# Mutating a minibinder against CheW

The starting design is a helical minibinder of 89 residues that sits against strands and loops of the bacterial chemotaxis protein CheW.

Target sequence: MAESQTDPAGGNTPPLQVVSFRLFNEVYALDILYVQEIIRMLPVTHVPRAAEWIAGVINLRGQIIPLIRLASRLGLDVEQPGRNTRFMIVRGRDQGLGLIVDEVLEVLRLSPQVLEPPPSHLAHRDYIQAVSKQERGLVIVLDPQKILYHPSRHEALQEAL

Starting design: DDEEFKKKFLEALKKDDFDGVEKLLKEYYGDEFDKFAKELGDDDPKQYREVLAAFFIVTEFSLFSDDEEAHKLFDKAFEKFQKYLKKKQ

Predicted complex (target, then binder):
């Protein structure tokens, strides 16, 4: 239904395509252009002295990729890994990064009209690009760059370089 | 301790002292670095460089997560560090 709503004469900004996923009992999303692949769990090698939200590293076809406990990074309740757990490999600066998520859901097409700024009371709003109210609930669109670095209220990582 | 390591690491990044960066990474992670590198990759020079690149990134996120100026230094240095490692073989 969403694509048939496009008015060819209107010249509208294309919708944001996102991969949606679950962290505990909430739905999050990332711009699909940042998602390189989605894999089932691989063996994780623990990194000594790493921050708690870094699960370790994985060897993905010869690339050594840091793996982030995304729920922990966002200050959310952490669900135990299960059969639905996935590693989302996302585009970083020069190297991919893995995000542990509790379940990968669907690709959504979010028109600009349904994207709103994150509410000011949302505890982890600094990581959030936008929110969208959907039929089945709120979808929280994350900024992938802010997941890696503590968000500055003054600037984003991309602007620093 | 962690604060002394952080100071030395940032100083090495500012000076493009990548031999120092490599040595600091190996020193900080100690014997666990060698075990970790062997576990992830053999004695393959490519794999060794991948491990060092990953530790570089992990160090940034673990110790400098809330330091905007440090992130700028890490971003500028990462490609140079990889080139340095590649030239060493």

All structures and binding outcomes here are computed predictions, not measurements.

Binder helix 4 lies across a largely hydrophobic surface that includes target Trp53, Ile54, Ile64 and Pro66. Helices 2 and 3 meet the target loop from Thr45 to Arg49, while helix 5 reaches target Arg93, Asp94 and Tyr149. Each mutant is made from and compared with the reference, the best design so far. Mutations are always in the binder.

## 1. Glu50→Pro, Ile57→Leu

Binder Glu50 rests on target Ile64 and hydrogen-bonds to its backbone, while binder Ile57 contacts target Pro66 and Gln95. Owing to these mutations, the complex is predicted to weaken greatly. Pro50 has no steady partner, and Leu57 keeps only target Pro66. Proline cannot supply the hydrogen bond and may distort helix 4, though its effect is not isolated.

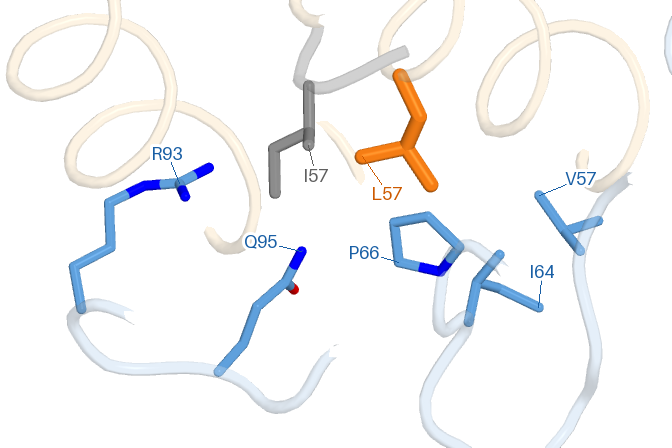
Ile57→Leu, with the old side chain in gray, the new in orange, and target residues including Pro66 and Gln95 in blue. Throughout, dashed lines are the polar contacts of just the one model drawn; some don't hold up in repeat predictions, and the text doesn't count them.

## 2. Leu40→Val, Gln47→Tyr, Lys72→His

Binder Leu40 contacts target Val57 and Ile64 and makes a backbone hydrogen bond to target Asn59. Binder Gln47 grazes target Asn59, Gly62 and Ile64, and binder Lys72 has no lasting contact. The triple change hurts predicted binding. None of the new residues holds the target steadily, so this edge of the interface probably loosens.

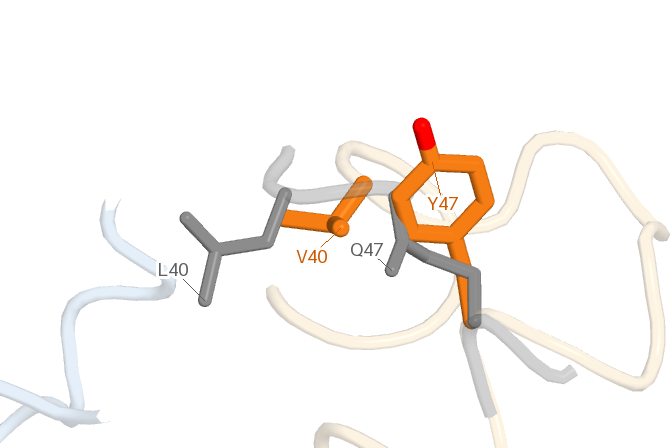
Leu40→Val and Gln47→Tyr, with the old binder overlaid on the new pose.

## 3. Leu40→Glu, Glu50→Pro, Asp66→Asn

Binder Leu40 and Glu50 both lean on target Ile64, while Asp66, in a binder loop, has no regular partner. With these mutations, modelled binding weakens sharply. The pose shifts: Glu40 meets target Thr45, Pro50 target Ile64, and Asn66 target Pro151. A charge replacing a hydrophobic contact and a proline within a helix are both plausible costs.

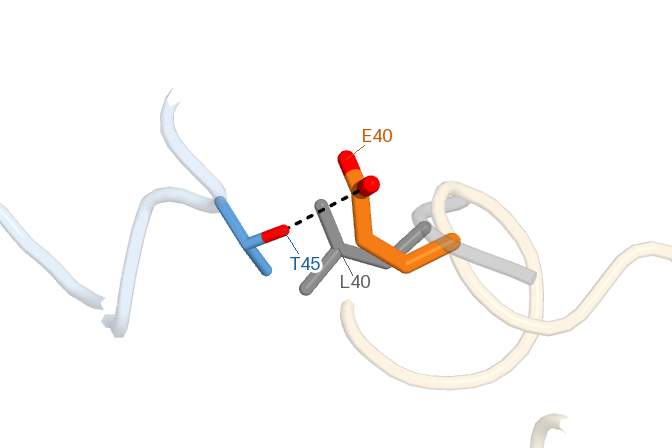
Leu40→Glu beside target Thr45, with the old binder overlaid on the new pose.

## 4. Tyr29→Leu, Ser65→Leu

Binder Tyr29 brushes target Val47 and Pro48, and binder Ser65 skims target Trp53, Tyr149 and His150. Owing to the two leucines, the modelled complex weakens. Leu29 settles on target Pro48 and Leu65 on target Trp53, but binder Val58 leaves target Pro66 and binder Ser62 stops packing against target Ala51. The peripheral gains seem not to repay these central losses.

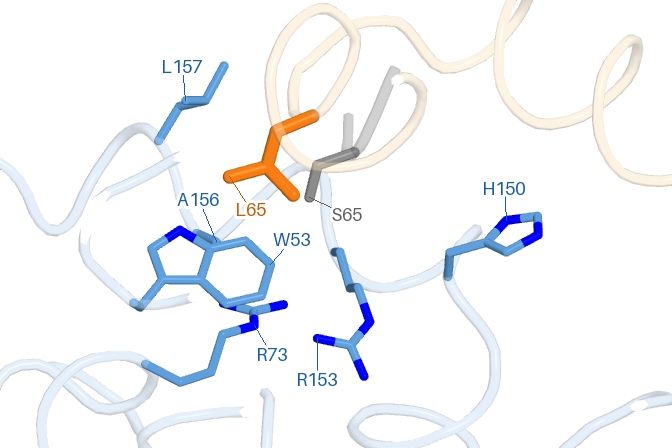
Ser65→Leu near target Trp53, Arg73 and His150.

## 5. Glu50→Lys

This mutation reverses the charge of the side chain that hydrogen-bonds to the backbone of target Ile64. The change is predicted to hurt binding. Lys50 still touches that isoleucine, but the bond is gone, and binder Leu40 and Ala54 also lose contacts. A likely reason is that glutamate can accept a hydrogen bond from a backbone NH, whereas lysine cannot.

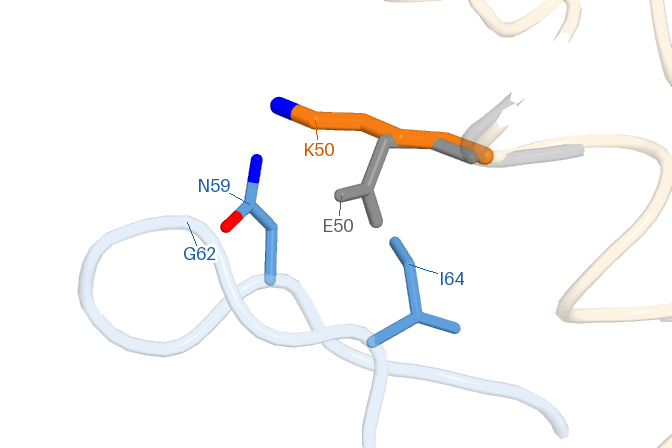
Glu50→Lys near target Asn59, Gly62 and Ile64, with the old binder overlaid on the new pose.

## 6. Glu39→Asp, Gln47→Glu, Glu50→Arg

Binder Glu39 lightly touches target Thr45, and binder Gln47 grazes the region around target Ile64, where Glu50 forms its hydrogen bond. With these mutations, predicted binding weakens. Asp39 and Glu47 find no stable partners, Arg50 contacts target Ile64 without the bond, and the binder shifts. As with lysine, losing the acceptor at position 50 may contribute.

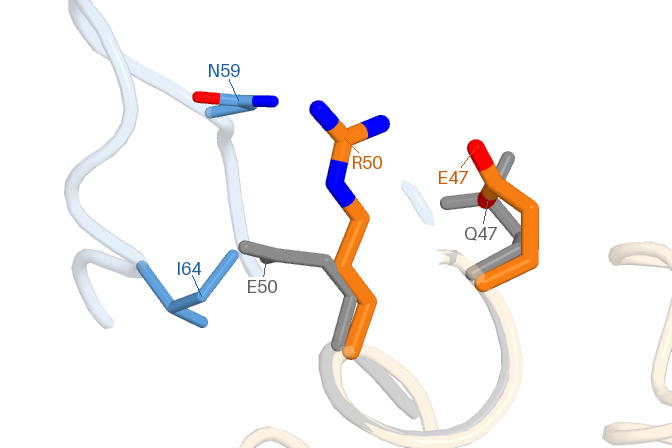
Glu50→Arg and Gln47→Glu near target Asn59 and Ile64, with the old binder overlaid on the new pose.

## 7. Gln47→Gly, Glu60→Leu

Both sites are in binder helix 4, where Gln47 makes only glancing contacts and Glu60 forms a salt bridge with target Arg93. Owing to this pair, the complex is expected to weaken. Neither new residue engages the target, and binder Phe36 and Leu40 lose contacts. Glycine may destabilize the helix, but this mutant cannot separate that from the missing bridge.

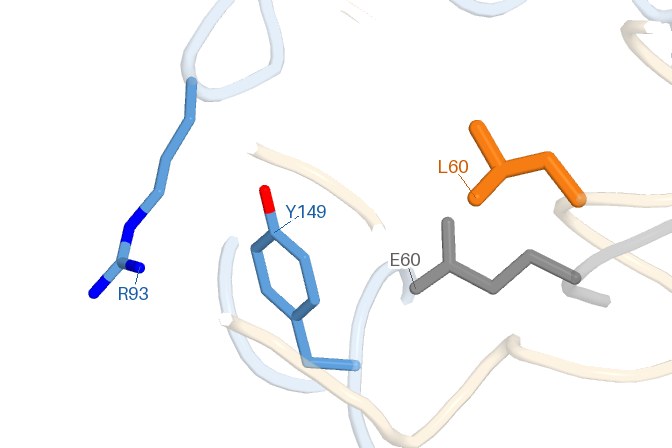
Glu60→Leu beside target Arg93 and Tyr149.

## 8. Glu60→Ile

Here binder Glu60, the salt-bridge partner of target Arg93, is replaced alone. The change is roughly neutral for predicted binding, and the reference stays. Ile60 makes no steady contact, and binder Leu40 lets go of target Val57 and Asn59. The bridge appears dispensable, which casts suspicion on Gly47 in mutant 7, although leucine and isoleucine need not behave alike.

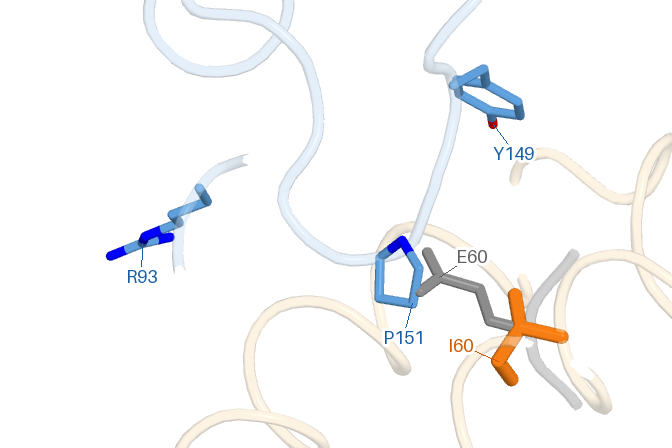
Glu60→Ile beside target Arg93, Tyr149 and Pro151.

## 9. Glu39→Arg, Lys72→Gln

Binder Glu39 only just reaches target Thr45, and binder Lys72 has no fixed partner. With both mutations, computed binding holds steady, and neither is kept. Arg39 brushes the same threonine and Gln72 stays free, suggesting that charge matters little at these peripheral sites.

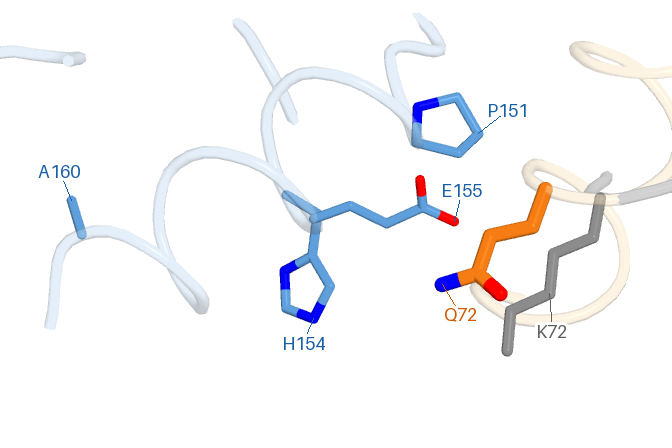
Lys72→Gln with target Pro151, His154 and Glu155.

## 10. Lys72→Arg

This mutation preserves the positive charge at a helix 5 site with no lasting target contact. After the swap, the modelled complex stays about as stable as before, and the reference is unchanged. Arg72 also finds no partner, which probably explains the indifference.

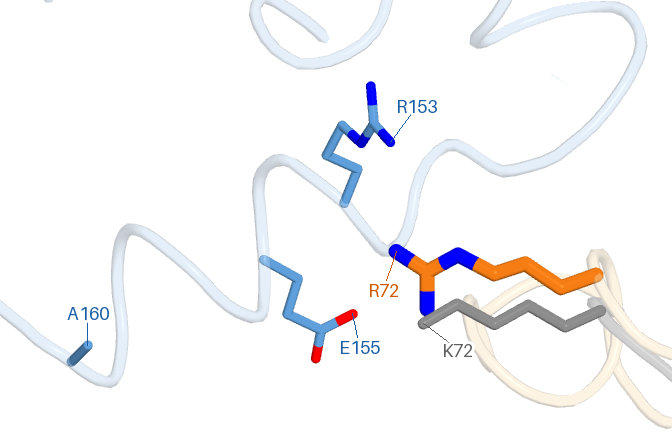
Lys72→Arg with target Arg153, Glu155 and Ala160.

## 11. Glu39→His, Leu40→Phe, Ala54→Tyr

Binder Glu39 skims target Thr45, while binder Leu40 and Ala54 both sit against target Ile64. The combined change hurts modelled binding. Tyr54 reaches target Thr45 and Val57 and hydrogen-bonds to the backbone of target His46, but His39 and Phe40 are disengaged. The pose shifts, and binder Tyr28 and Glu32 lose target Arg49 and Pro48, respectively. A large ring at position 54 may not fit the original arrangement.

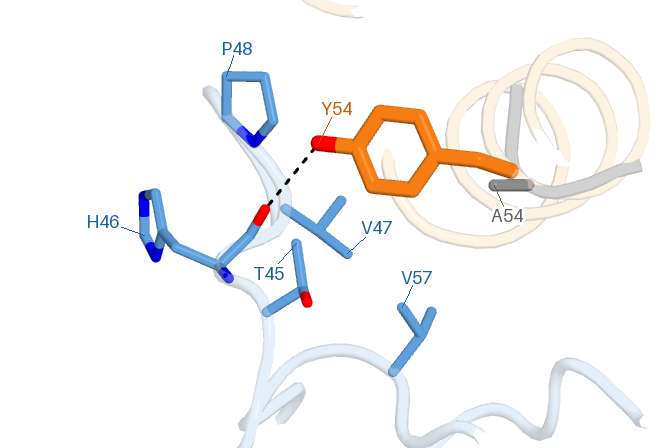
Ala54→Tyr near target Thr45, His46 and Val57, with the old binder overlaid on the new pose.

## 12. Ser65→Asp, Phe78→Tyr

Binder Ser65 lies loosely by target Trp53, Tyr149 and His150, and binder Phe78 rests on target Asp94. With these mutations, predicted binding improves, and this mutant becomes the reference. Asp65 forms a salt bridge with target Arg73. Tyr78 contacts target Arg93 and Asp94 and hydrogen-bonds to target Gln95, while binder His71 picks up target Arg153. Both mutations supply partners for polar target groups, so either or both could be responsible.

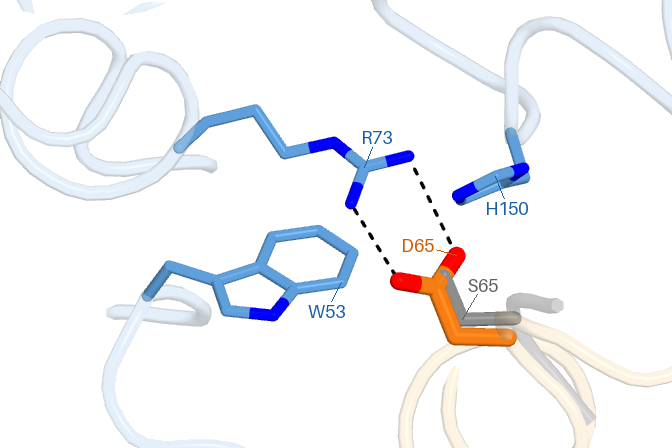
Ser65→Asp with target Trp53, Arg73 and His150.

## 13. Leu40→Val, Phe61→Met, Ser62→Thr

Binder Leu40 meets target Val57, Asn59 and Ile64, and binder Phe61 nestles among target Trp53, Leu97, Leu148 and Tyr149. Binder Ser62 touches target Ala50 and Ala51, hydrogen-bonding to the latter's backbone. Owing to the three mutations, the complex is predicted to strengthen, and all are carried forward.

Val40 keeps target Ile64, Met61 contacts target Trp53 and Ile68, and Thr62 preserves the serine's interactions. Flexible methionine may fit the hydrophobic patch better, and threonine adds a methyl group without giving up the hydroxyl. No mutation is isolated, and Val40 also occurs in the less favorable mutant 2.

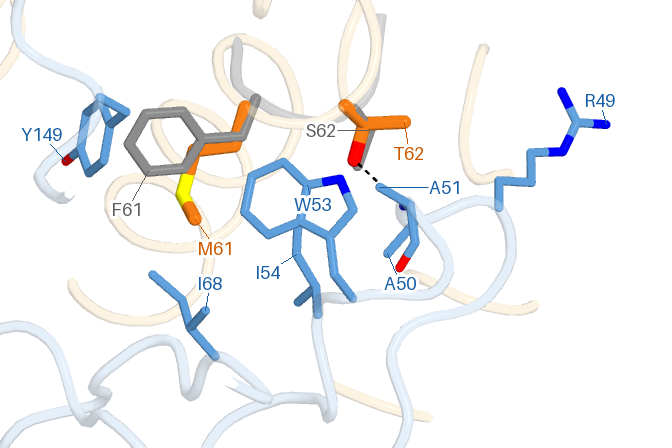
Phe61→Met and Ser62→Thr among target Ala50, Ala51, Trp53 and Ile68.

## 14. Glu39→Asp, Phe74→Met

Binder Glu39 and Phe74 make marginal contact with target Thr45 and Arg93, respectively. The double change is neutral for computed binding and is not retained. Asp39 has no steady contact, and Met74 grazes the arginine much as phenylalanine does. Neither site seems to bear much of the interface.

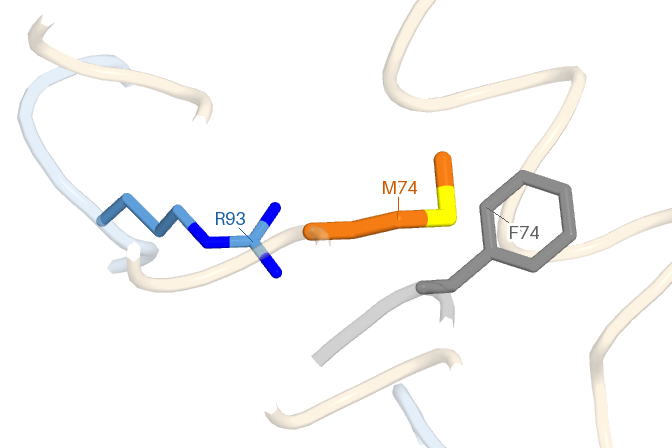
Phe74→Met beside target Arg93.

## 15. Tyr28→Phe

Binder Tyr28 lies against target Arg49 and hydrogen-bonds to it through its own backbone. With phenylalanine, predicted binding holds steady, so the reference keeps tyrosine. Phe28 retains both interactions, implying that the hydroxyl is unnecessary. A new salt bridge from binder Asp2 to target Arg49 brings no evident benefit.

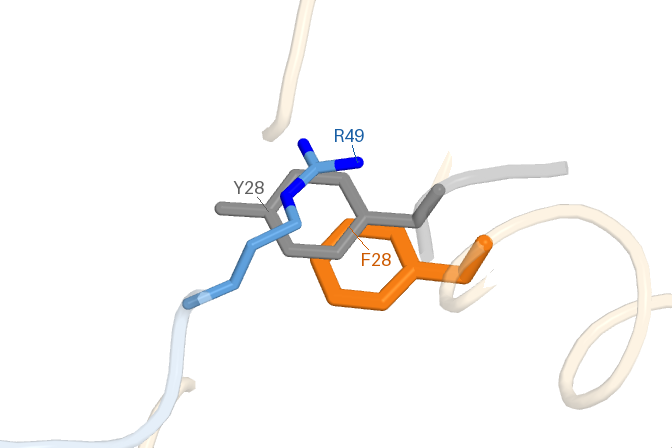
Tyr28→Phe beside target Arg49.

## 16. Tyr28→Ser, Glu50→Leu, Phe74→Glu

Binder Tyr28 holds target Arg49, binder Glu50 bonds to the backbone of target Ile64, and binder Phe74 brushes target Arg93. Owing to these mutations, the modelled complex weakens severely. Ser28 hydrogen-bonds to target Arg49 but no longer packs against it, and Leu50 scarcely reaches target Ile64. Those losses probably outweigh the salt bridge that Glu74 gains with target Arg153.

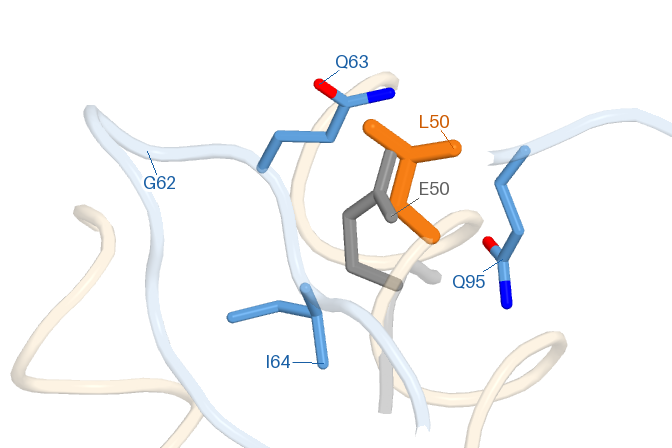
Glu50→Leu near target Gly62, Gln63 and Ile64.

## 17. Ala54→Leu, Thr62→Ile

Binder Ala54 touches target Ile64, while binder Thr62 contacts target Ala50 and Ala51 and bonds to the latter's backbone. The change is predicted to hurt binding badly. Leu54 reaches target Val57, Ile64 and Pro66, and Ile62 meets target Ala50 and Ile54 but lacks the hydrogen bond. Binder Ile57 and Val58 both lose target Pro66, suggesting that the added bulk props helix 4 away from the surface.

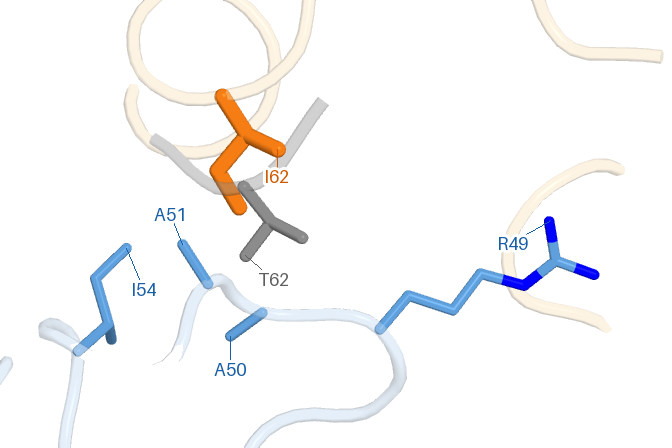
Thr62→Ile near target Ala50, Ala51 and Ile54.

## 18. Asp75→His

Binder Asp75, in helix 5, forms a salt bridge with target Arg93. With histidine, predicted binding improves, and the mutant becomes the reference. His75 packs against that arginine and hydrogen-bonds to both it and target Asp94. Elsewhere, binder Val40, Gln47 and Ala54 gain contacts. Histidine can both donate and accept hydrogen bonds, which may suit these adjacent opposite charges better than a carboxylate does.

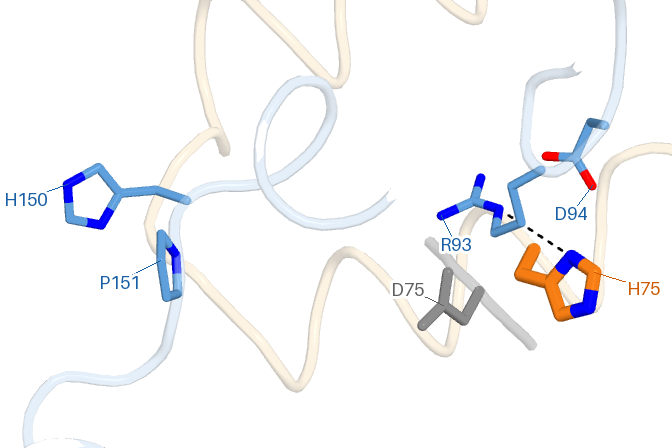
Asp75→His with target Arg93, Asp94, His150 and Pro151.

## The final design

Mutant 18 is the best overall and is predicted to bind far better than the starting design, with a confidently modelled interface. It carries Leu40→Val, Phe61→Met, Ser62→Thr, Ser65→Asp, Asp75→His and Phe78→Tyr.

Final sequence: DDEEFKKKFLEALKKDDFDGVEKLLKEYYGDEFDKFAKEVGDDDPKQYREVLAAFFIVTEMTLFDDDEEAHKLFHKAYEKFQKYLKKKQ

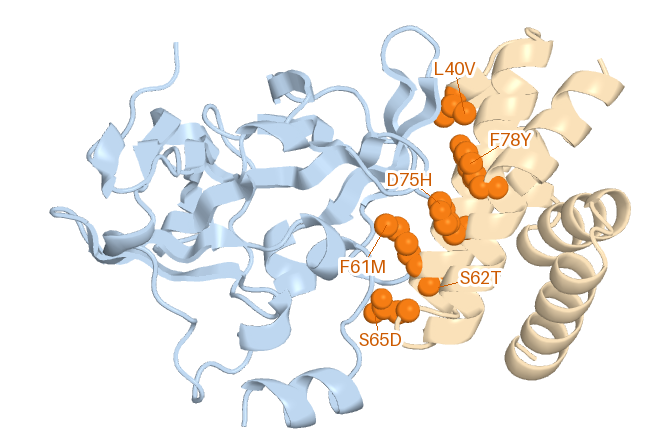
The final complex, with CheW in pale blue, the binder in pale orange, and side chains that differ from the start as orange spheres.

## What CheW wants from a binder

The predictions favor a closely fitted hydrophobic center. Binder Ala54, Ile57 and Val58 cover the surface around target Ile64 and Pro66, flanked by binder Phe36 and Val40 near target Thr45 and by binder Met61 on target Trp53. They also favor side chains able to bond to the target backbone: a small hydroxyl-bearing residue at binder position 62 and glutamate at 50. Every mutant replacing Glu50 fares worse, although its hydrogen bond is absent from the final model.

Around this center, the predictions favor matched polar groups: binder His75 for target Arg93 and Asp94, Asp65 for target Arg73, and Tyr78 for target Gln95. Only the histidine's benefit is shown in isolation. Either tyrosine or phenylalanine serves at binder position 28, and positions 39, 60, 72 and 74 tolerate some substitution.

The predictions argue against proline or glycine in helix 4, bulky residues at binder position 54, and loss of the hydroxyl at 62, though each warning comes from combined mutations. New contacts appear to be a poor trade when they unseat the central helix.